Design of a minibinder against a BspA family protein from Corethron hystrix

The site on this target, a BspA family leucine-rich repeat surface protein from Corethron hystrix, is made of loops in which nonpolar side chains mingle with polar and charged ones. A helical binder has to cover the nonpolar groups without stranding the backbone amides and carbonyls between them, which give up hydrogen bonds to water when buried.

Target sequence: MLDTSCFKTDELKTARDEWFDDQEDAEDEYGPIGEWKFCDGTSFSKLFEERDRFNEDISGWDVGGVTSMSDMFDKADLFNQDLSGWNVKNVLNMHRMFSDASFNQNLSEWDVS

Starting binder sequence: QKGKPVDVDKVKKAIKKKFGKNKQHYILAKIMLENAEKKGLTEEEFLKRFEKALDKFIDDEEEKKSMFEFIKDVLK

The two are predicted to dock like this:
């Protein structure tokens, strides 16, 4: 398995927890968070839920294989990065993705139908 | 034939007034309206797509129905 090629769901959640615990160590191990890569079928469910100060630039993420973003930014009070470039056509679940968030970016390019 | 493009500005104003404090509902409406304007969707095409998108964004059946009926009423 090529761990440097993409995160699966459990690996992603572990890397996320380490990033919030010690950002420099996580960056040394996994690279800058904006450069993370994700395997097809990975879930972003609750990834940054209640992370009220998270506002890192993840606009460059390739999310084309992601299947769920439910609660991803629920109660993420400060997050407001430009996600308009994300290809979300394969995402099946966005329930409460931006619930109780201050997010205010133009997402007109998203295909959610 | 009722092939008129959706009046995006009318719906945006109504959604901001009705759902301005509910970011999830407001964000969904903005995405769908701006996409519909870009693609030149008729009101009928917009409403079909909007109903499907509600399933992706909102899990509460009464909230989905309420939002869908509100949008339909605004477009009358």
């Amino acid at each position: 398995m090529l761990d440097t090629s993409c995160f699966k769901t459990d690996e992603l959640k572990t890397a996320r927890d380490e990033w919030f615990d010690d950002q420099e160590d996580a960056e040394d191990e996994y690279g800058p968070i904006g450069e993370w890569k994700f395997c097809d079928g990975t879930s972003f469910s609750k990834l940054f839920e209640e992370r009220d100060r998270f506002n890192e630039d993840i606009s460059g993420w390739d999310v084309g294989g992601v299947t769920s973003m439910s609660d991803m930014f629920d109660k993420a009070d400060l997050f407001n990065q430009d996600l308009s470039g994300w290809n979300v056509k394969n995402v099946l679940n966005m329930h409460r993705m931006f619930s109780d968030a201050s997010f205010n970016q133009n997402l007109s390019e998203w295909d959610v139908s | 034939q009722k092939g008129k493009p959706v009046d995006v500005d009318k719906v945006k104003k109504a959604i901001k007034k009705k759902f301005g404090k509910n970011k999830q509902h407001y964000i969904l409406a903005k995405i769908m309206l701006e996409n519909a304007e870009k693609k030149g969707l008729t009101e009928e095409e917009f409403l079909k797509r909007f109903e499907k998108a509600l399933d992706k964004f909102i899990d509460d059946e009464e909230e989905k129905k309420s939002m869908f009926e509100f949008i339909k009423d605004v477009l009358k």

All structures and outcomes here are computed predictions, and none has been tested experimentally.

The binder has 76 residues, so every higher number below belongs to the target. Initially, binder helix 2 runs along target F98 and L107 through W110, while helix 3 and the following loop meet M94 through R96, V112 and S113. Each variant is built on and compared with the template, the best design up to that point.

1. K2L, N35Q and E43K are made together. Of the original residues only N35 engages the target, hydrogen bonding to the backbone of S108 and W110. The variant comes out ahead in the prediction and becomes the template. Q35 keeps those bonds, while binder I31 loses contact with W110. The longer amide may reach the backbone more comfortably, though the distant substitutions could also contribute.

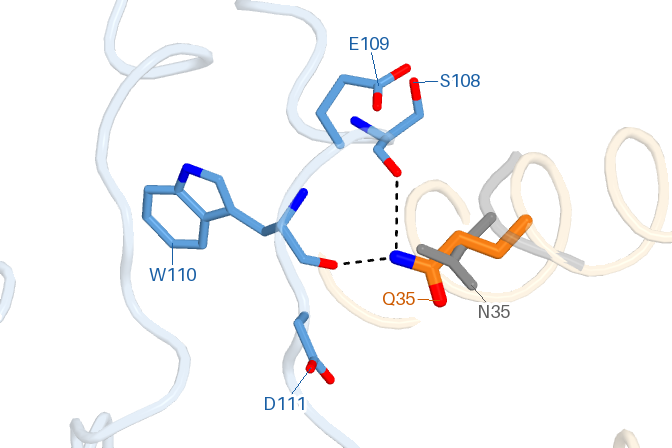
N35Q beside target S108 through D111, with the old side chain gray, the new one orange and target residues blue. In every panel, a dashed line is a polar contact in that particular model; some don't hold up in repeat predictions, and the text doesn't count them.

2. Next come I31M, K56S and I58V. I31 rests against target L107, and I58 grazes H95. K56 hydrogen bonds to the V91 backbone, lies against V112 and pairs its own backbone with M94 and H95. The variant is a far poorer predicted binder, and the template stays. No reliable binding mode emerges. Serine cannot match lysine's reach, a plausible but unisolated cause.

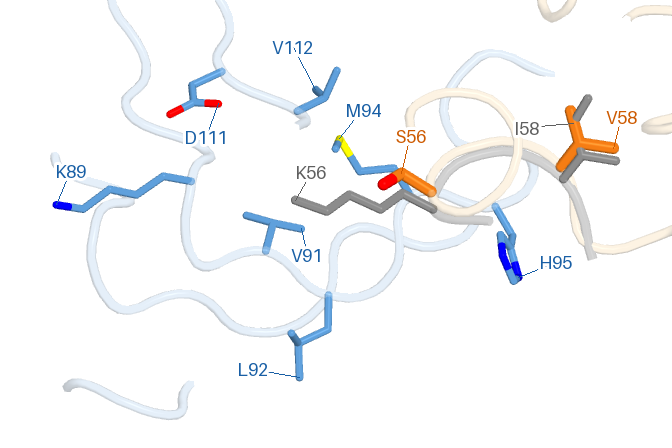
K56S and I58V, with target residues including V91, M94, H95 and V112.

3. R49M and K52Q replace helix 3 residues that both lie against target S113. The pair is predicted to be deleterious and is dropped. Neither replacement holds a contact, and binder K56 loses its bond to V91 and K23 its contact with F103. Releasing S113 may loosen the wider interface.

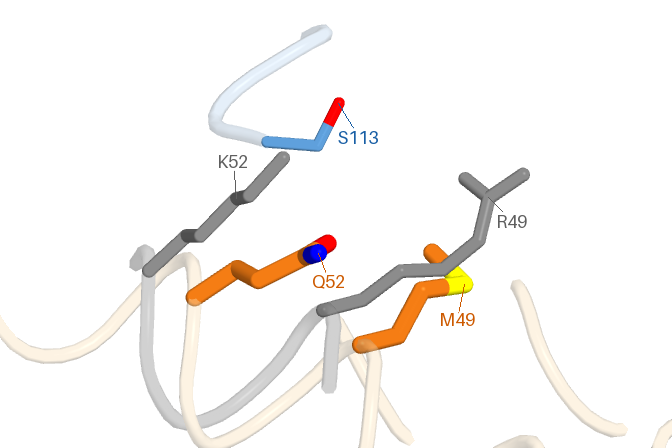
R49M and K52Q near target S113.

4. K52I changes a residue touching target S113, and D55E one whose backbone bonds to H95. Together they are expected to help, and both enter the template. The contacts persist unchanged, so they do not explain the gain. Glutamate favors a helix more than aspartate does and might steady the end of helix 3.

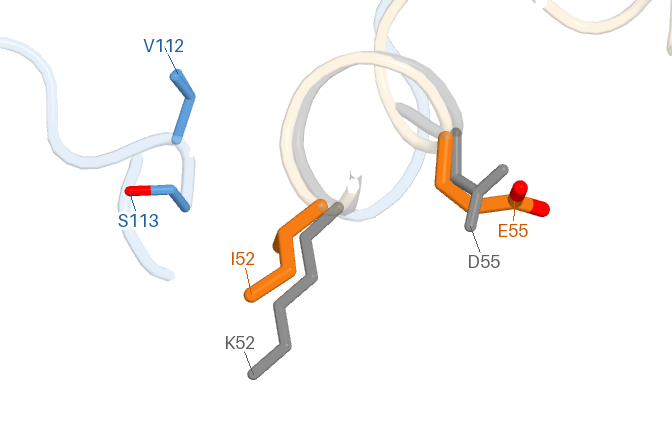
K52I and D55E near target V112 and S113.

5. P5L lies in the binder's opening loop and L33V in helix 2, where neither original residue has a lasting target contact. This variant is a better predicted binder and takes over as template. The new side chains also stay off the target, so any benefit presumably arises within the binder.

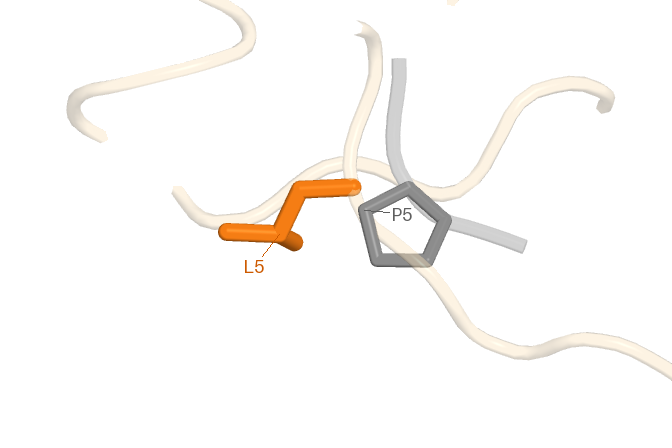
P5L, with no target residue close enough to draw.

6. K56L and I58Y alter the lysine that bonds to target V91, M94 and H95 and the loop residue that skims H95. The variant falls far behind in the prediction and is discarded. L56 touches L92, N93, M94 and V112 but keeps backbone pairing only with M94, and Y58 still only skims H95. Binder Q24 loses its bond to M94, and E34 its bond to N106. Added nonpolar contact may be a poor trade for hydrogen bonds, although the tyrosine could also be responsible.

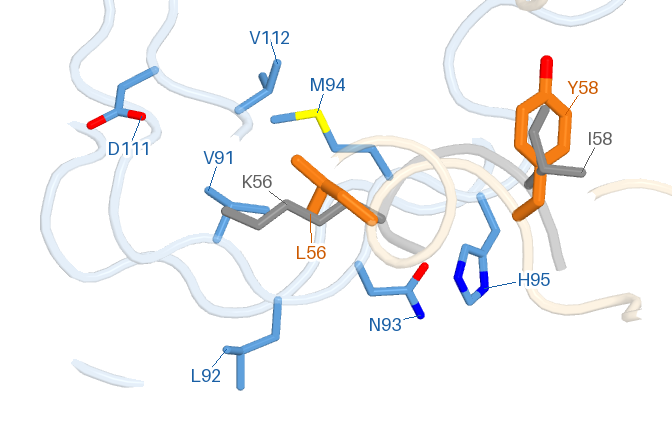
K56L and I58Y, with target V91 through H95, D111 and V112.

7. I58K alone changes the loop residue at the fringe of target H95. It is predicted to bind much more weakly and is not kept. Yet K58 gains contact with H95 and a backbone hydrogen bond to it, so the contacts do not account for the loss. Isoleucine may instead support the binder's own fold, holding this loop in shape.

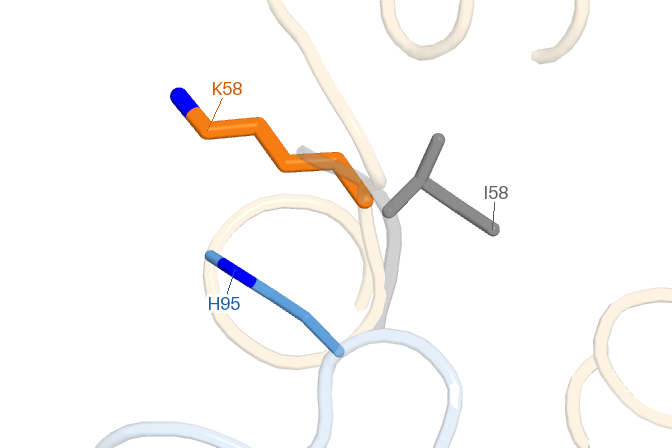
I58K beside target H95.

8. I31L and E55Q modify the side chain against target L107 and the residue whose backbone bonds to H95. The pair is predicted to be neutral, leaving the template as it is. Both interactions survive, while binder I27 gains F103 and E34 lets go of N106. Position 31 appears to accept a similar aliphatic group, and the backbone bond at 55 seems not to need a charged side chain.

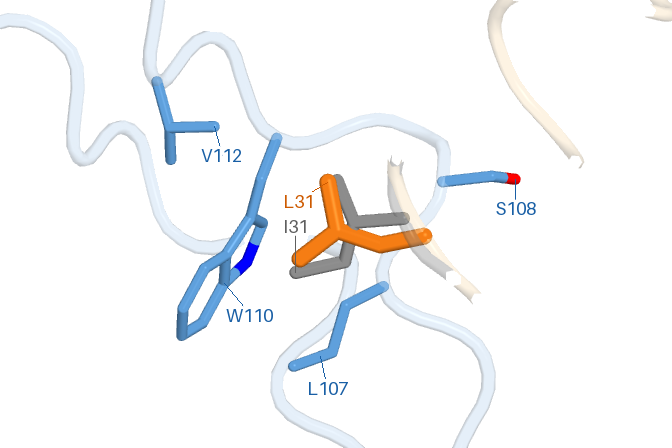
I31L with target L107, S108, W110 and V112.

9. R49E, A53E and D59E place glutamate at positions that touch, respectively, target S113, V112, and H95 with R96. The combination is expected to hurt badly and is set aside. E59 preserves the salt bridge to R96, E49 leaves the target, and E53 lies against V112 and S113. Binder K23, E34 and Q35 all lose hydrogen bonds. A carboxylate beside nonpolar V112 may be costly, as may the loss of R49.

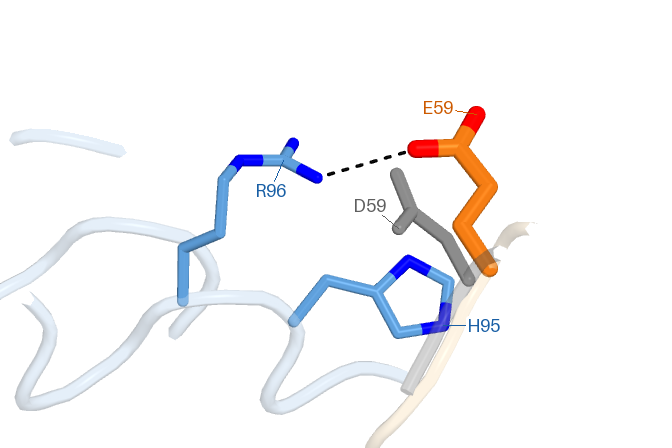
D59E beside target H95 and R96.

10. K12R changes a helix 1 residue with no persistent target contact. It is predicted to be beneficial and joins the template. R12 does not engage the target either, and binder E34 loses its bond to N106. The interface offers no explanation, though arginine might stabilize the helix.

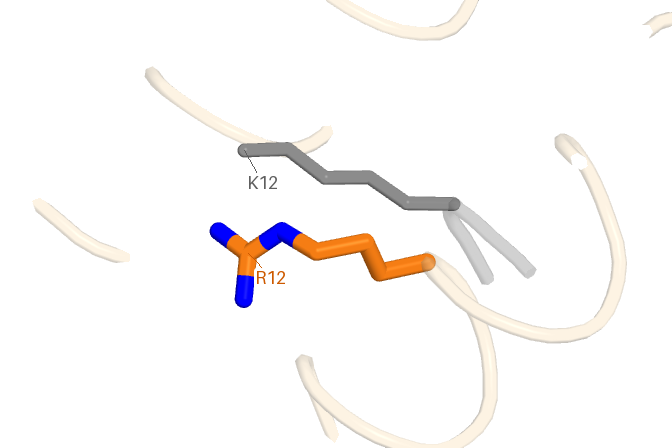
K12R, with no target residue within drawing range.

11. H25A, M32I and I52K affect a residue off the interface, one brushing target V112 and one against S113. The result is a poorer predicted binder, so the template stands. I32 and K52 keep their predecessors' contacts, but binder R49 slips off S113. This fits a preference for isoleucine at 52, without isolating it.

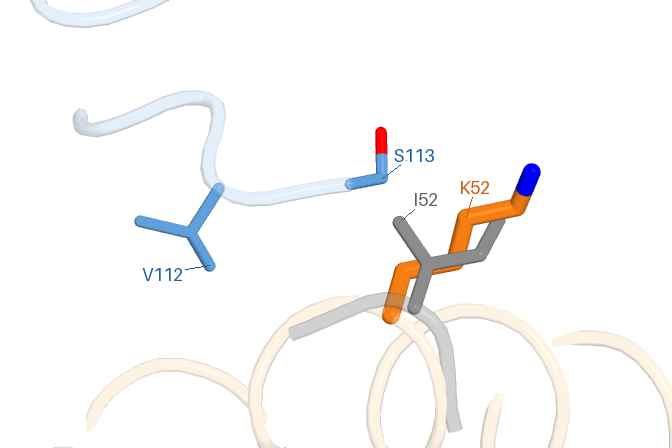
I52K near target V112 and S113.

12. R49A, K56E and I58V replace the arginine on target S113, the lysine bonded to V91 and the isoleucine near H95. The variant comes out far behind in the prediction and is rejected. It has no dependable placement on the target. Glutamate cannot donate lysine's side-chain hydrogen bond, but the other positions have also changed in losing variants, so the cause remains uncertain.

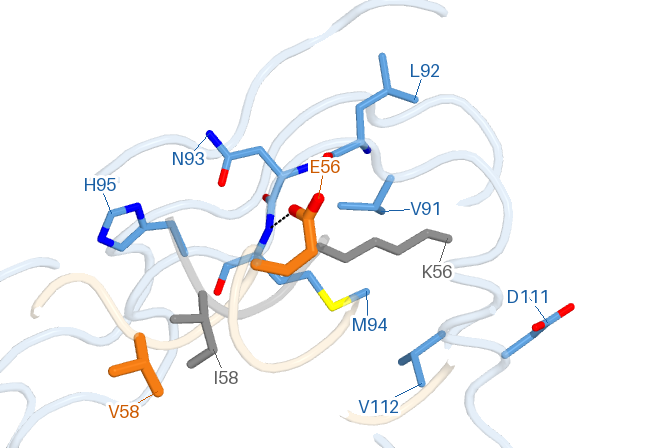
K56E and I58V, with target V91 through H95, D111 and V112.

13. E62K reverses a charge in helix 4, at a residue that does not engage the target. The prediction is essentially unchanged, and the template keeps E62. K62 likewise makes no contact, suggesting that its charge matters little.

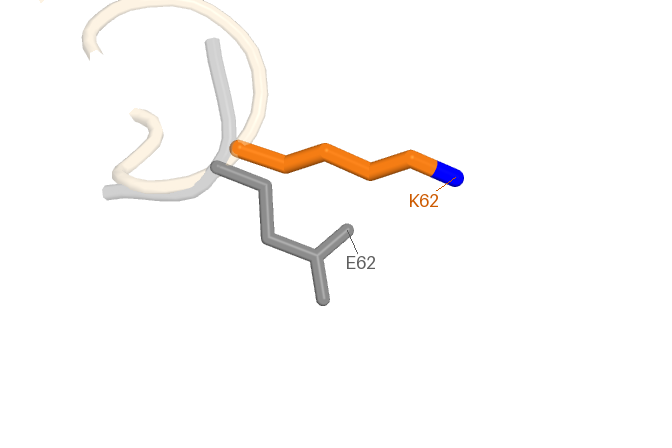
E62K, with no target residue near enough to show.

14. K23L, I52Q and K56L are combined. K23 touches target F98 and bonds to the F103 backbone, I52 meets S113, and K56 bonds to V91, M94 and H95. The variant is predicted to bind more weakly and is not adopted. Q52 retains S113, while binder A53 loses V112. L23 spreads over F98 and A101 through F103, and L56 over L92 through M94, but the bonds to F103, V91 and H95 disappear. Broader nonpolar contact again seems not to repay lost hydrogen bonds.

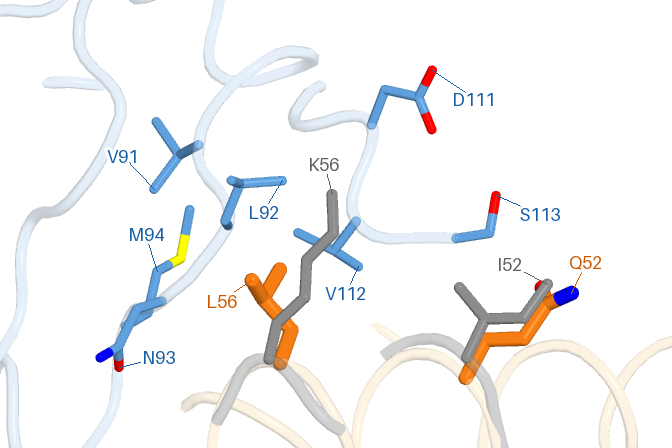
K56L and I52Q, with target V91 through M94 and D111 through S113.

15. I27M and E34H change helix 2 residues resting on target F98 and S108, respectively. They are expected to hurt and are not carried forward. M27 extends to F103 and L107, and H34 hydrogen bonds to E109. Other bonds form too, but binder K23 leaves F98, and Q24 loses its M94 bond and R96 contact. The longer methionine may displace these neighbors.

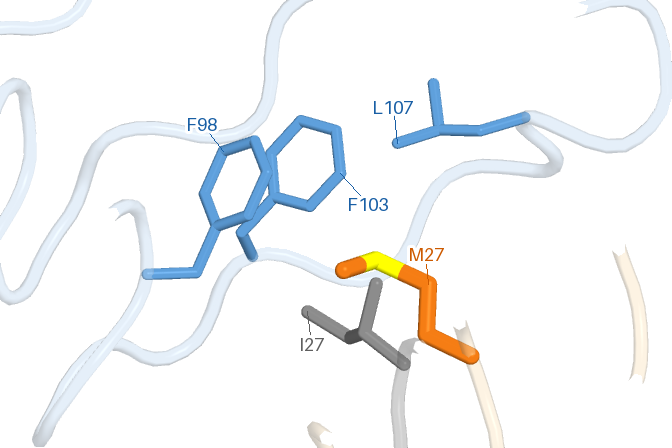
I27M among target F98, F103 and L107.

16. A53I and K56M alter residues that both touch target V112, with K56 also bonding to V91, M94 and H95. The pair is predicted to be strongly deleterious, and the template is retained. The binder shifts: I53 has no lasting contact, M56 pairs its backbone with M97 and F98 instead, and K23 and Q24 lose their bonds to F103 and M94. Extra bulk at 53, or the missing amine at 56, may upset the alignment.

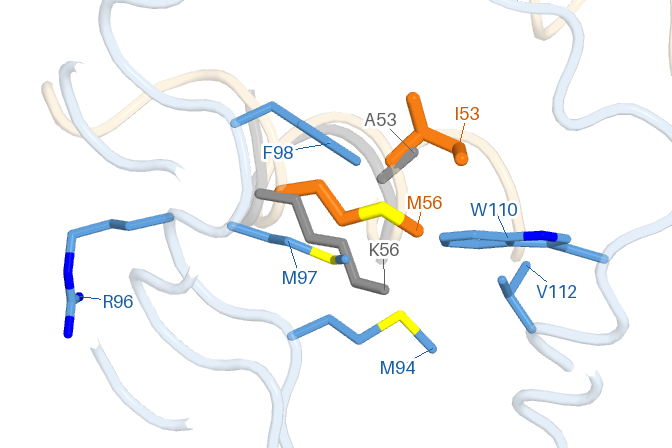
K56M and A53I, with the old binder laid onto the new pose and target residues including M94, M97, F98 and V112.

17. E44K reverses a helix 3 charge at a position clear of the target. It comes out level in the prediction and is not taken up. K44 also stays clear, which probably explains the indifference.

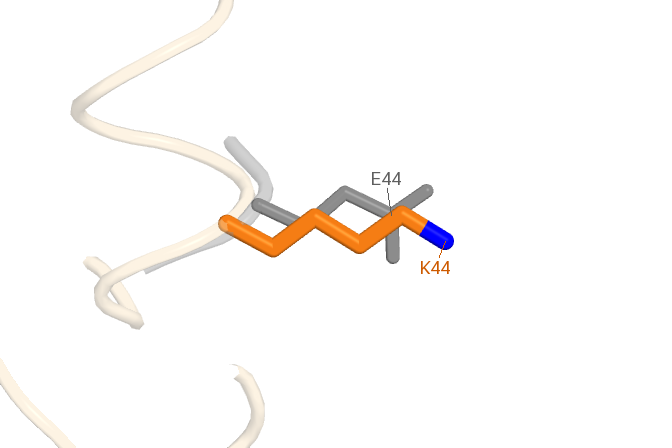
E44K, with no target residue close enough to appear.

18. K23E and I27S replace residues that lie against target F98, with K23 also bonding to F103. This is a much poorer predicted binder, and the template holds. E23 touches only A101, and S27 scarcely reaches F98 and F103. Binder K30 gains a bond to N104, but Q24 loses those to M94 and M97. Uncovering the aromatic patch probably weakens this whole end of the interface.

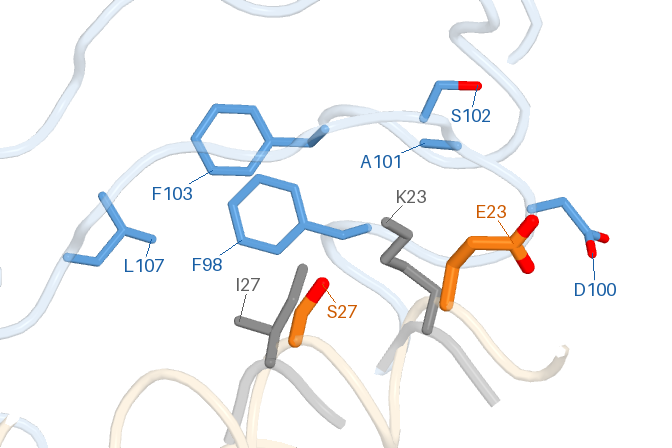
K23E and I27S, with target residues including F98, A101 and F103.

19. K30R, Q35F and K38Q change a lysine brushing target N104, the amide bonded to the S108 and W110 backbone, and the salt bridge partner of E109. The variant is predicted to bind far more weakly and is dropped. R30 remains peripheral, F35 lies against D111, and Q38 only grazes S108 and E109. Binder I31 and M32 gain contacts, but these apparently cannot replace the lost hydrogen bonds and salt bridge.

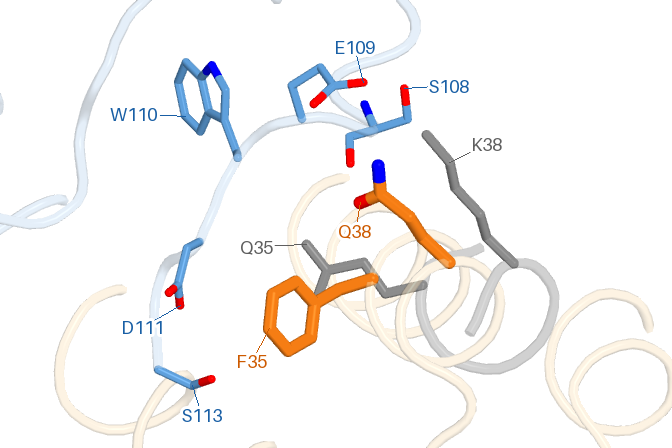
Q35F and K38Q, with target S108 through D111 and S113.

The best design overall is variant 10, which carries K2L, P5L, K12R, L33V, N35Q, E43K, K52I and D55E. It is a far better predicted binder than the starting design, with a confidently modelled interface.

Final binder sequence: QLGKLVDVDKVRKAIKKKFGKNKQHYILAKIMVEQAEKKGLTKEEFLKRFEIALEKFIDDEEEKKSMFEFIKDVLK

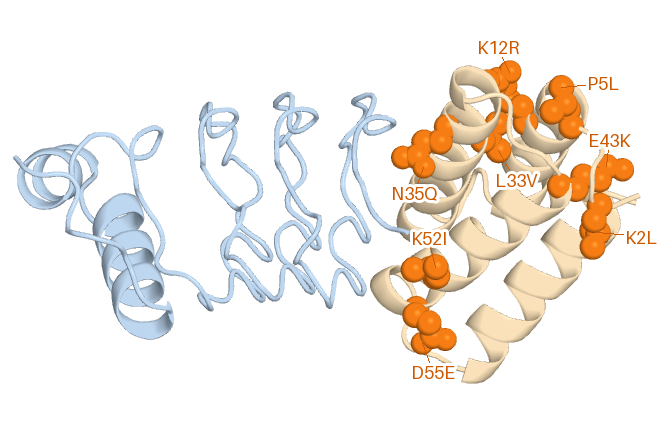
The whole final complex, with the target pale blue, the binder pale orange and side chains that differ from the start as orange spheres.

The predictions favor a binder that satisfies this target's exposed backbone. On the binder, that means lysine at 23 for F103, glutamine at 24 for M94, M97 and F98, and an amide at 35 for S108 and W110. Lysine at 56 reaches V91, while the backbone at 55 and 56 pairs with the M94 and H95 stretch. Salt bridges flank the interface, from binder K38 to target E109 and from binder D59 to target R96.

Between these polar anchors, the predictions favor fitted nonpolar groups: I27 on target F98, isoleucine or leucine at 31 on L107, a small A53 against V112, and F57 on M94 and V112. Binder R49 and I52 cover S113. Most of these preferences come from combined substitutions or unchanged contacts, so their individual weights are uncertain.

The changes to avoid, by prediction, are trading hydrogen bond donors for hydrophobic bulk, enlarging A53, removing R49, and replacing I58, where lysine alone is very costly. Extra contacts are no guarantee of tighter predicted binding, and some gains come from positions that never engage the target.